# A nanobody against a bacterial cyclase

The target is a bacterial cyclase, or possibly one domain of it.

Target sequence: MFYMFVRHAVKDFSKWKPAFDADESARRAAGLKELNLWRNADEPHEVILLFEVSDLAKAKAFAASVEIRNRMTASGVTGRPEIIFLSES

Starting nanobody, numbered sequentially along the chain: QVQLVESGGGLVQAGGSLRLSCAASRSISNIYVWGWYRQAPGKQRELVADIFSDGGTIYADSVKGRFTIARDNAKNTAYLQMNSLKPEDTAVYYCNAARRWYKGDELWGQGTQVTVSS

The predicted pose of the binder on its target:
Amino acid sequence: MFYMFVRHAVKDFSKWKPAFDADESARRAAGLKELNLWRNADEPHEVILLFEVSDLAKAKAFAASVEIRNRMTASGVTGRPEIIFLSES
Amino acid sequence: QVQLVESGGGLVQAGGSLRLSCAASRSISNIYVWGWYRQAPGKQRELVADIFSDGGTIYADSVKGRFTIARDNAKNTAYLQMNSLKPEDTAVYYCNAARRWYKGDELWGQGTQVTVSS
Repeated sequence: MFYMFVRHAVKDFSKWKPAFDADESARRAAGLKELNLWRNADEPHEVILLFEVSDLAKAKAFAASVEIRNRMTASGVTGRPEIIFLSES
Repeated sequence: QVQLVESGGGLVQAGGSLRLSCAASRSISNIYVWGWYRQAPGKQRELVADIFSDGGTIYADSVKGRFTIARDNAKNTAYLQMNSLKPEDTAVYYCNAARRWYKGDELWGQGTQVTVSS
């Protein structure tokens, strides 16, 4: 089983969240199923996400795509996100 | 071992301009993104600008319209043109190069000081 961990800051969570939710079907098509969404309790602009990954190659291509880079930037993600692909040990 | 070397920093009066350069110590391929970051004393390092292999760019809101990032793949070099400089732009500026737009598997320079006097 594979997972994708994501950590990034957002300018405005209330604007980011609807844009993130609107991408759910595109994420599902890339084999990504949302497991968790957290906000850093001490730094609420920082968001942490965990996804289950059903297709590692598709998920990696999706994460690296120009389309996702542009959508994340447009939704208010600041800087470069941290994205880590995980496998069960 | 590939190293990134920044140059072009220095002291400049507010309203002035500087051009930063960042060169790889050896020829490298497959750099997807060149970036510039900055860190002021007592603050966290922040993104200033990215330029991707497809020509797309991202700028911090605080520098939009004043700074321009460029890349020269033949020279393995990235540039940051900084115009209309403000005292708030004072920081150590770091060059970054990566094979992916997101964090991980990236190279960092040692930094160059930019000081903007009022």

All structures and binding effects described here are computed, not measured.

## 1. Candidate V33S/G35P

With V33S/G35P introduced, the predicted affinity of the binder for the target falls. In the starting design, Val33 of the binder's CDR1 rests against Arg80, in a target loop, while Gly35 only grazes that arginine. Serine offers less nonpolar surface and proline restricts the backbone, so either could be responsible. The candidate has no reliable modelled pose.

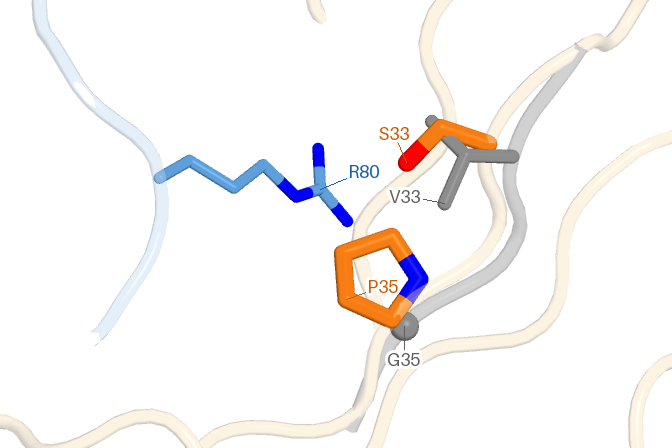
V33S/G35P overlaid on the earlier pose near target Arg80, with old side chains gray, new ones orange and target residues blue. Dashes in these pictures mark polar contacts in a single prediction; some don't hold up in repeat predictions, and the text doesn't count them.

## 2. Candidate D50Q/Y102I

As for D50Q/Y102I, the binder is predicted to end up binding worse. Its Asp50, in CDR2, forms a salt bridge with target Arg80, and its Tyr102, in CDR3, lies against target Ala63, Pro81 and Ile83. Glutamine lacks the charge and isoleucine the broad ring. Both losses may matter, but the new placement is too uncertain to tell.

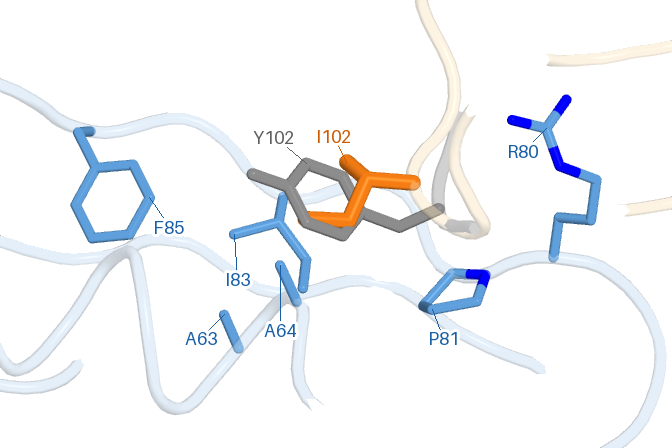
Y102I with target Ala63, Ala64, Arg80, Pro81, Ile83 and Phe85.

## 3. Candidate G35D/E106T

In this binder, G35D/E106T reduces predicted binding. Threonine cannot maintain the salt bridge from CDR3 Glu106 to target Arg80. Aspartate at binder position 35 might supply a substitute charge, but it needs room that glycine does not. No dependable pose emerges, and the starting design remains the best so far.

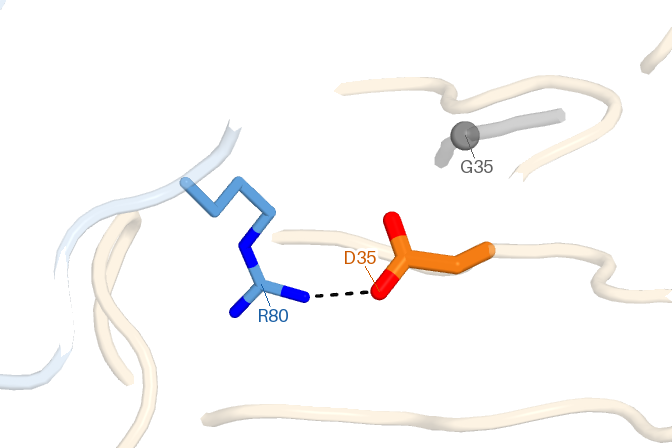
G35D beside target Arg80.

## 4. Candidate I58K/K103G

I58K/K103G on the target: probably a large improvement, by prediction. Previously, the binder's Ile58 (CDR2) touched target Thr73, while its Lys103 (CDR3) lay along target Arg80, Pro81 and Glu82, with a backbone hydrogen bond to Pro81. Neither new residue keeps a steady contact.

Instead, the binder shifts. Its Asn30 gains a backbone hydrogen bond to Arg69 in a target helix, and its Tyr32 settles against that arginine. Binder Phe52 moves from Arg69 to target Gly79. Binder Asp54 also leaves Arg69 and pairs with target Lys11, which binder Asp61 releases.

Removing a positive charge near Arg80, or freeing CDR3 with glycine, may allow this arrangement, although neither replacement is tested alone. Both are carried forward in what is now the best design so far.

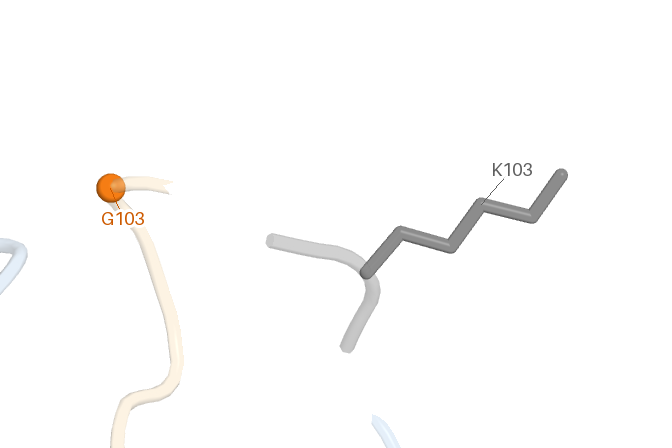
K103G with the old binder overlaid on the new pose, where no target residue is near enough to draw.

## 5. Candidate D54Y/Y102E

Predicted affinity class for D54Y/Y102E: severely compromised. The binder gives up the charge that pairs Asp54 with target Lys11. It also loses the Tyr102 ring, which now spans target Lys60, Ala63, Ile83 and Phe85. Glutamate probably suits this largely nonpolar patch poorly despite the lysine, though no trustworthy pose is available to show it.

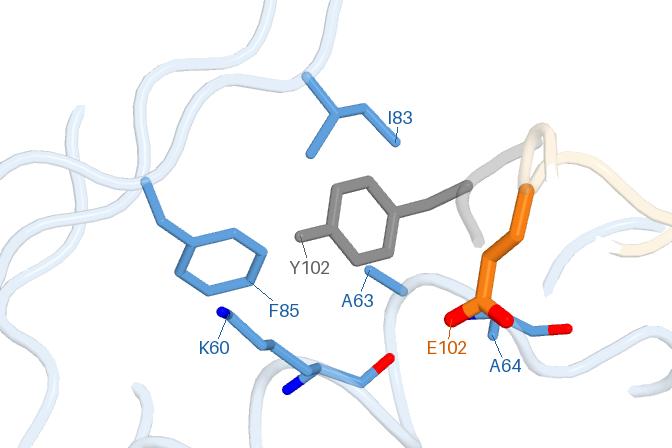
Y102E overlaid on the earlier pose, with target Lys60, Ala63, Ala64, Ile83 and Phe85.

## 6. Candidate D54F/W101F

With D54F/W101F introduced, computed affinity falls sharply. Trp101 in the binder's CDR3 sits against target Arg69, Met72, Val77 and Pro81, bridging helix and loop. Phenylalanine may be too small to cover that surface, while at binder position 54 it cannot form the salt bridge to target Lys11. The complex cannot be modelled with confidence.

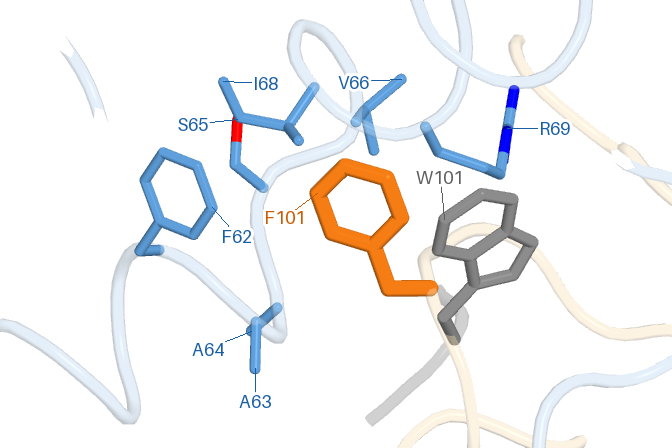
W101F overlaid on the earlier pose, with target Phe62, Ala63, Ala64, Ser65, Val66, Ile68 and Arg69.

## 7. Candidate G35W/D54N

As for G35W/D54N, the binder is expected to bind far worse. Tryptophan puts great bulk at binder position 35, where glycine just reaches target Arg80. Asparagine keeps the shape of Asp54 but not its charge attraction to target Lys11. With the pose unresolved, crowding and charge loss are both plausible causes.

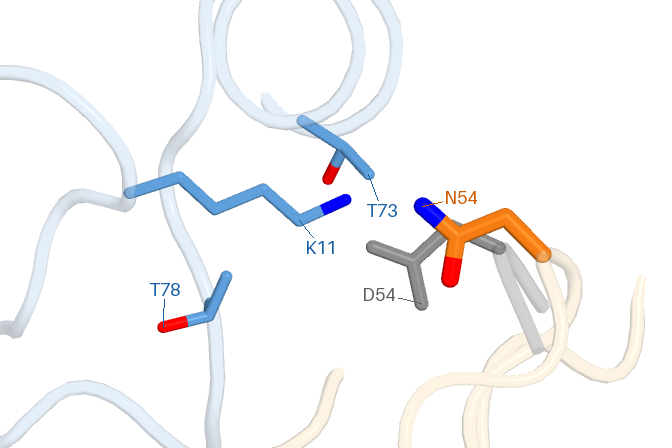
D54N overlaid on the earlier pose, with target Lys11, Thr73 and Thr78.

## 8. Candidate D54N/Y102F

In this binder, D54N/Y102F greatly reduces predicted binding. The chemical changes are small: Asp54 loses its charge opposite target Lys11, and Tyr102 loses its hydroxyl at the patch around target Ile83 and Phe85. Even so, no reliable pose remains. The recurrence of D54N casts suspicion on the lost charge without isolating it.

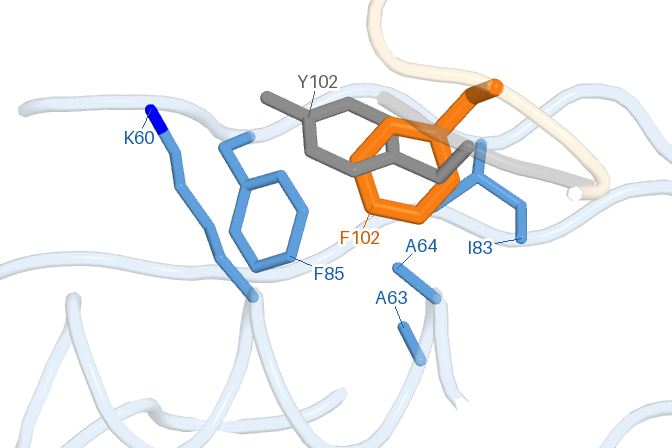
Y102F with target Lys60, Ala63, Ala64, Ile83 and Phe85.

## 9. Candidate N96H/R99K

N96H/R99K on the target: probable severe impairment of predicted binding. In the binder's CDR3, Asn96 hydrogen-bonds to target Arg80, and Arg99 makes a backbone hydrogen bond to target Arg69. Lysine could in principle preserve a backbone bond, whereas histidine changes the size and geometry of Arg80's partner. The pose is too uncertain to test that explanation.

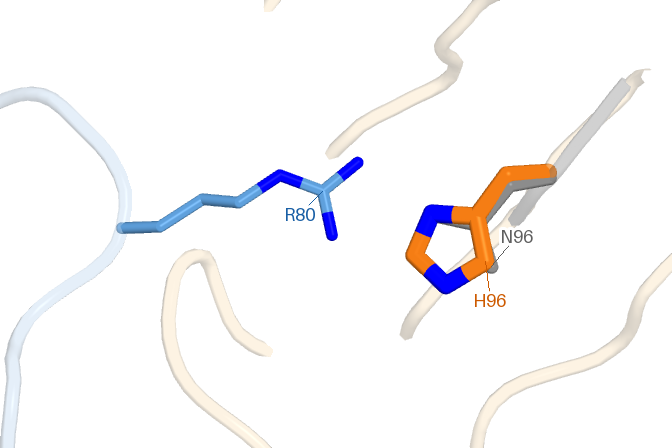
N96H overlaid on the earlier pose beside target Arg80.

## 10. Candidate V33H/R99N

Predicted affinity class for V33H/R99N: heavily compromised, with no convincing pose. Histidine brings a larger, polar ring where binder Val33 meets target Arg80. Like the earlier serine, it may be a poor substitute for a compact nonpolar group. Asparagine could also alter the CDR3 backbone that bonds to target Arg69.

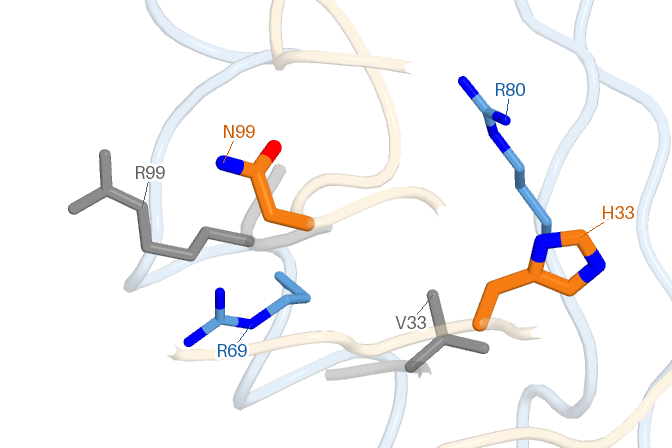
V33H/R99N with target Arg69 and Arg80.

## 11. Candidate Y32P/W101F

With Y32P/W101F introduced, predicted affinity drops steeply. The binder's Tyr32 and Trp101 both lean on target Arg69, and aromatic faces are good partners for an arginine side chain. Removing one ring and shrinking the other probably weakens this support, and proline may also distort CDR1. The candidate finds no well-defined placement.

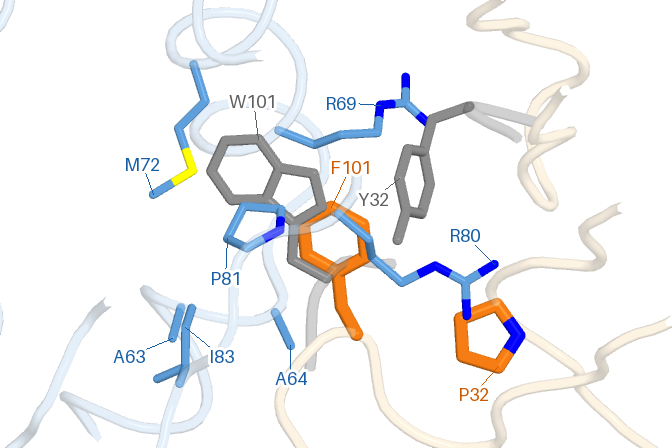
Y32P/W101F with target Ala63, Ala64, Arg69, Met72, Arg80, Pro81 and Ile83.

## 12. Candidate F52R/Y102F

As for F52R/Y102F, the modelled binder ends up binding much worse. Its Phe52 lies over target Gly79 and Arg80, so arginine here would bring like charges together. Binder Tyr102 again loses its hydroxyl. Repulsion is a reasonable inference, but there is no credible pose and the replacements cannot be judged separately.

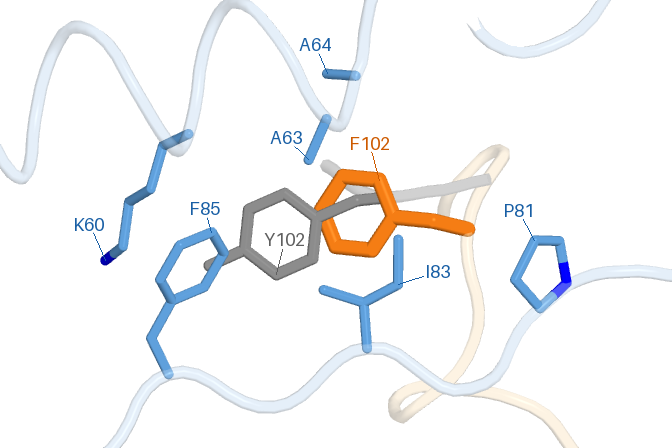
Y102F with target Lys60, Ala63, Ala64, Pro81, Ile83 and Phe85.

## 13. Candidate F52T/Y102W

In this binder, F52T/Y102W strongly reduces computed binding and leaves the pose undetermined. Threonine removes the flat ring that covers target Gly79 and Arg80. Tryptophan stays aromatic at binder position 102 but may be too large for the patch between target Ala63 and Phe85.

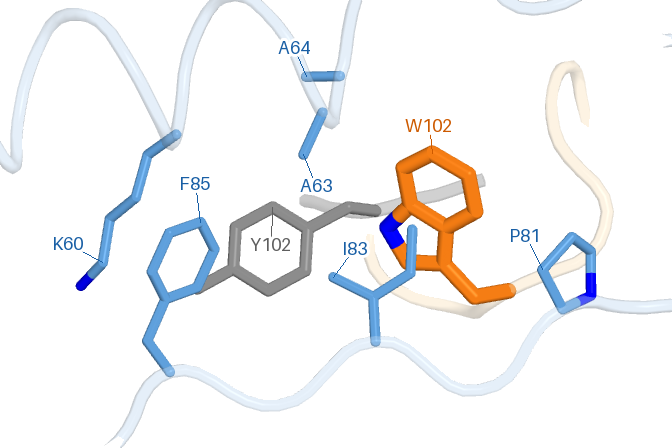
Y102W overlaid on the earlier pose, with target Lys60, Ala63, Ala64, Pro81, Ile83 and Phe85.

## 14. Candidate D54Y/N96K

D54Y/N96K on the target: a severe impairment is predicted. Tyrosine removes the binder's salt bridge to target Lys11, and lysine puts a positive charge where Asn96 hydrogen-bonds to target Arg80. No reliable pose results. Both replacements make the binder more positive opposite basic residues, which may explain the decline.

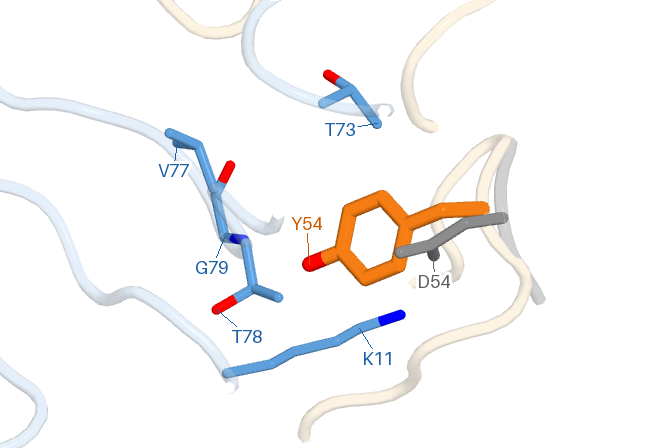
D54Y overlaid on the earlier pose, with target Lys11, Thr73, Val77, Thr78 and Gly79.

## 15. Candidate D50E/W101Q

Expected affinity class for D50E/W101Q: greatly compromised. Binder Asp50 both nestles against target Arg80 and pairs with its charge, a fit that the longer glutamate might disturb. Glutamine lacks the broad surface that binder Trp101 presents to target Arg69, Met72, Val77 and Pro81. The resulting placement is too doubtful to apportion the loss.

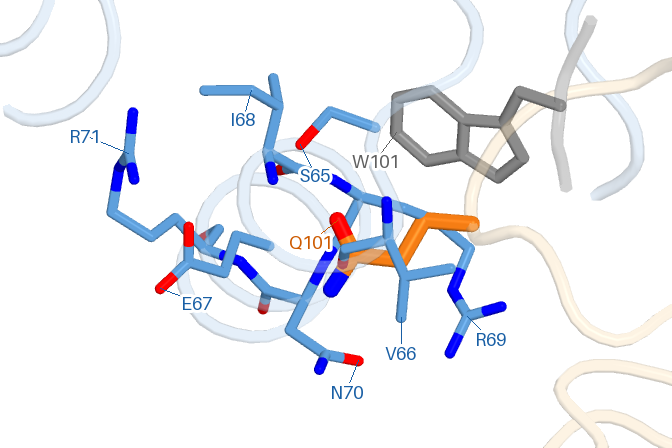
W101Q overlaid on the earlier pose, with target Ser65, Val66, Glu67, Ile68, Arg69, Asn70 and Arg71.

## 16. Candidate F52W/N96D

With F52W/N96D introduced, modelled affinity falls. Binder Asp96 turns the hydrogen bond to target Arg80 into a salt bridge, but the pose shifts, and Trp52 lies on target Arg69 instead of Gly79 and Arg80.

The binder's Asp54 switches from Lys11 back to Arg69, and its Leu47 meets Gly79. Binder Asn30 loses its bond to Arg69, while Tyr32 exchanges packing against that residue for a hydrogen bond. This partly restores the starting arrangement, and the added salt bridge apparently does not compensate.

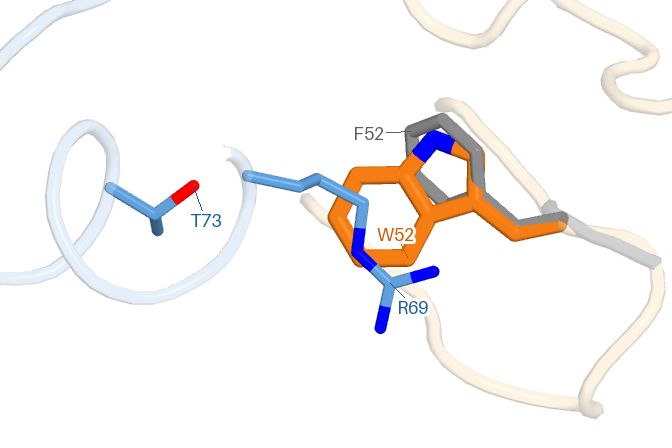
F52W with the old binder overlaid on the new pose, near target Arg69 and Thr73.

## 17. Candidate Y32E/N96W

As for Y32E/N96W, the binder is predicted to bind worse. Its Glu32 forms a salt bridge with target Arg69, where tyrosine used to pack, and its Trp96 rests on target Arg80, where asparagine made a hydrogen bond.

The pose moves. Binder Phe52 and Asp54 return to Arg69, and Arg100 gains a backbone hydrogen bond to Arg80. However, binder Asn30 loses its bond to Arg69, Val33 leaves Arg80, and Asp50 loses its salt bridge. Reasonable local pairings seem to come at the expense of the wider network.

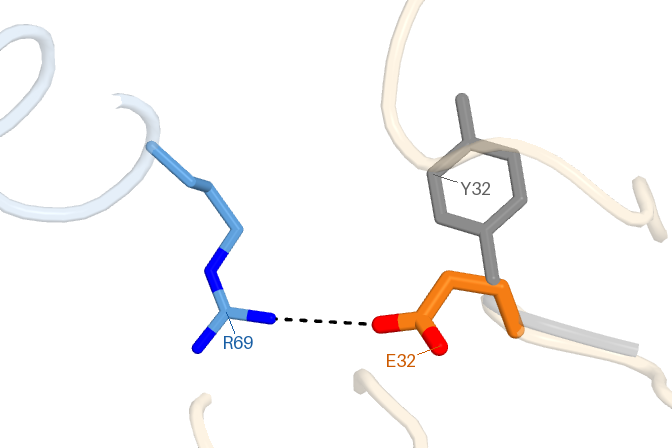
Y32E with the old binder overlaid on the new pose, beside target Arg69.

## 18. Candidate F52Y/D54E

In this binder, F52Y/D54E greatly boosts predicted binding. Tyr52 keeps a ring on target Gly79, although it no longer packs against Arg80. Glu54 trades the salt bridge to target Lys11 for packing against Lys11 and Thr73 and a hydrogen bond to target Thr78.

The longer acid plausibly reaches more of the target while keeping a negative charge near the lysine, though the tyrosine may contribute too. Both replacements join I58K/K103G in the best design so far.

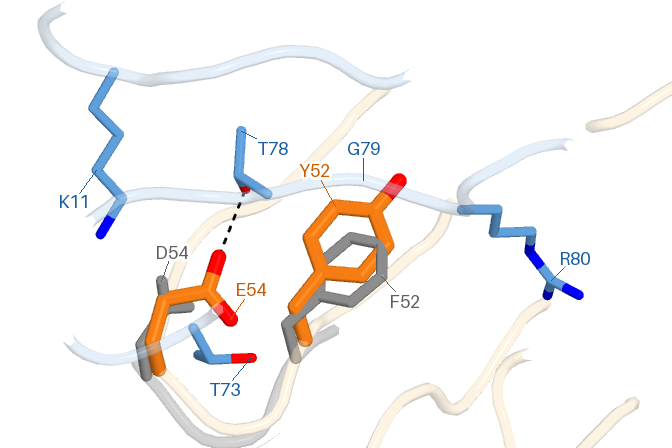
F52Y/D54E with target Lys11, Thr73, Thr78, Gly79 and Arg80.

## 19. Candidate S53I/Y102Q

S53I/Y102Q on the target: probably a major impairment, as computed. Ser53 in the binder's CDR2 only brushes target Thr73, and isoleucine adds branched bulk between Tyr52 and Glu54. Glutamine removes the binder's ring from target Lys60, Ala63, Ile83 and Phe85. Either could explain why no dependable pose is found.

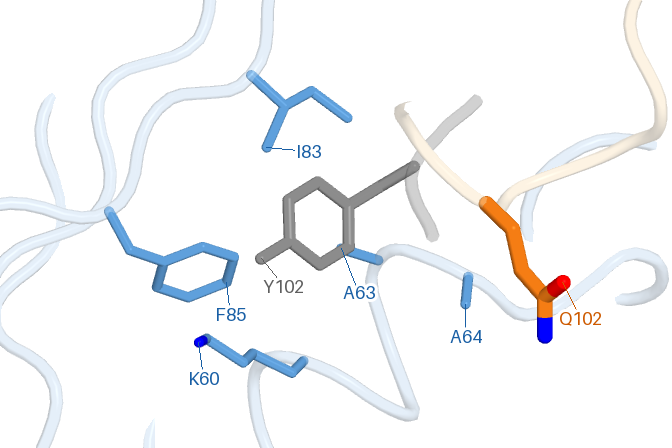
Y102Q overlaid on the earlier pose, with target Lys60, Ala63, Ala64, Ile83 and Phe85.

## What the target wants from a binder

The best design overall is candidate 18, carrying F52Y/D54E/I58K/K103G. It is predicted to bind far better than the starting design, with a moderately confident interface.

Final sequence: QVQLVESGGGLVQAGGSLRLSCAASRSISNIYVWGWYRQAPGKQRELVADIYSEGGTKYADSVKGRFTIARDNAKNTAYLQMNSLKPEDTAVYYCNAARRWYGGDELWGQGTQVTVSS

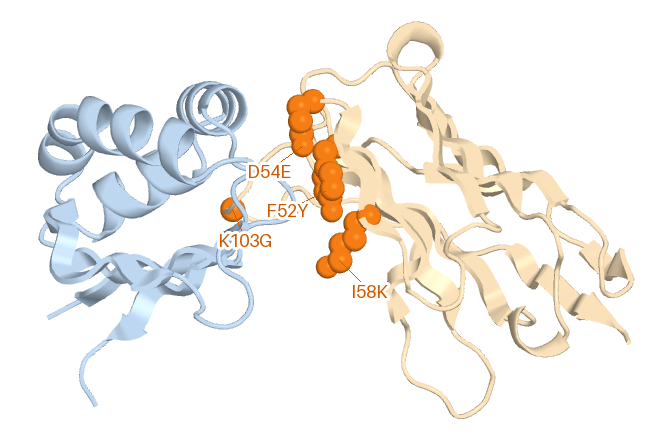
The final complex, with the target pale blue, the binder pale orange and side chains that differ from the start as orange spheres.

The predictions favor surrounding target Arg80 with acids at binder positions 50 and 106, a small hydrogen-bonding amide at 96, and packing from Val33 and framework Tyr37. Target Arg69 is held by the binder's Tyr32 and Trp101 and by backbone hydrogen bonds involving Asn30 and Arg99.

They also favor tryptophan at binder position 101 for the surface around target Met72, Val77 and Pro81, and tyrosine at 102 for Lys60, Ala63, Ile83 and Phe85. In CDR2, the preferred pair is tyrosine at 52, over target Gly79, and glutamate at 54, reaching Lys11, Thr73 and Thr78. Lys58 and Gly103 accompany the favored pose without steady contacts of their own.

The predictions argue against positive charge facing Arg80, neutral residues at binder position 54, larger residues at 35, and replacing Trp101 or Tyr102. Because all replacements come in pairs, these preferences for single positions remain inferences. A new salt bridge is not enough to raise predicted affinity, so each replacement is best judged by the whole pose it produces.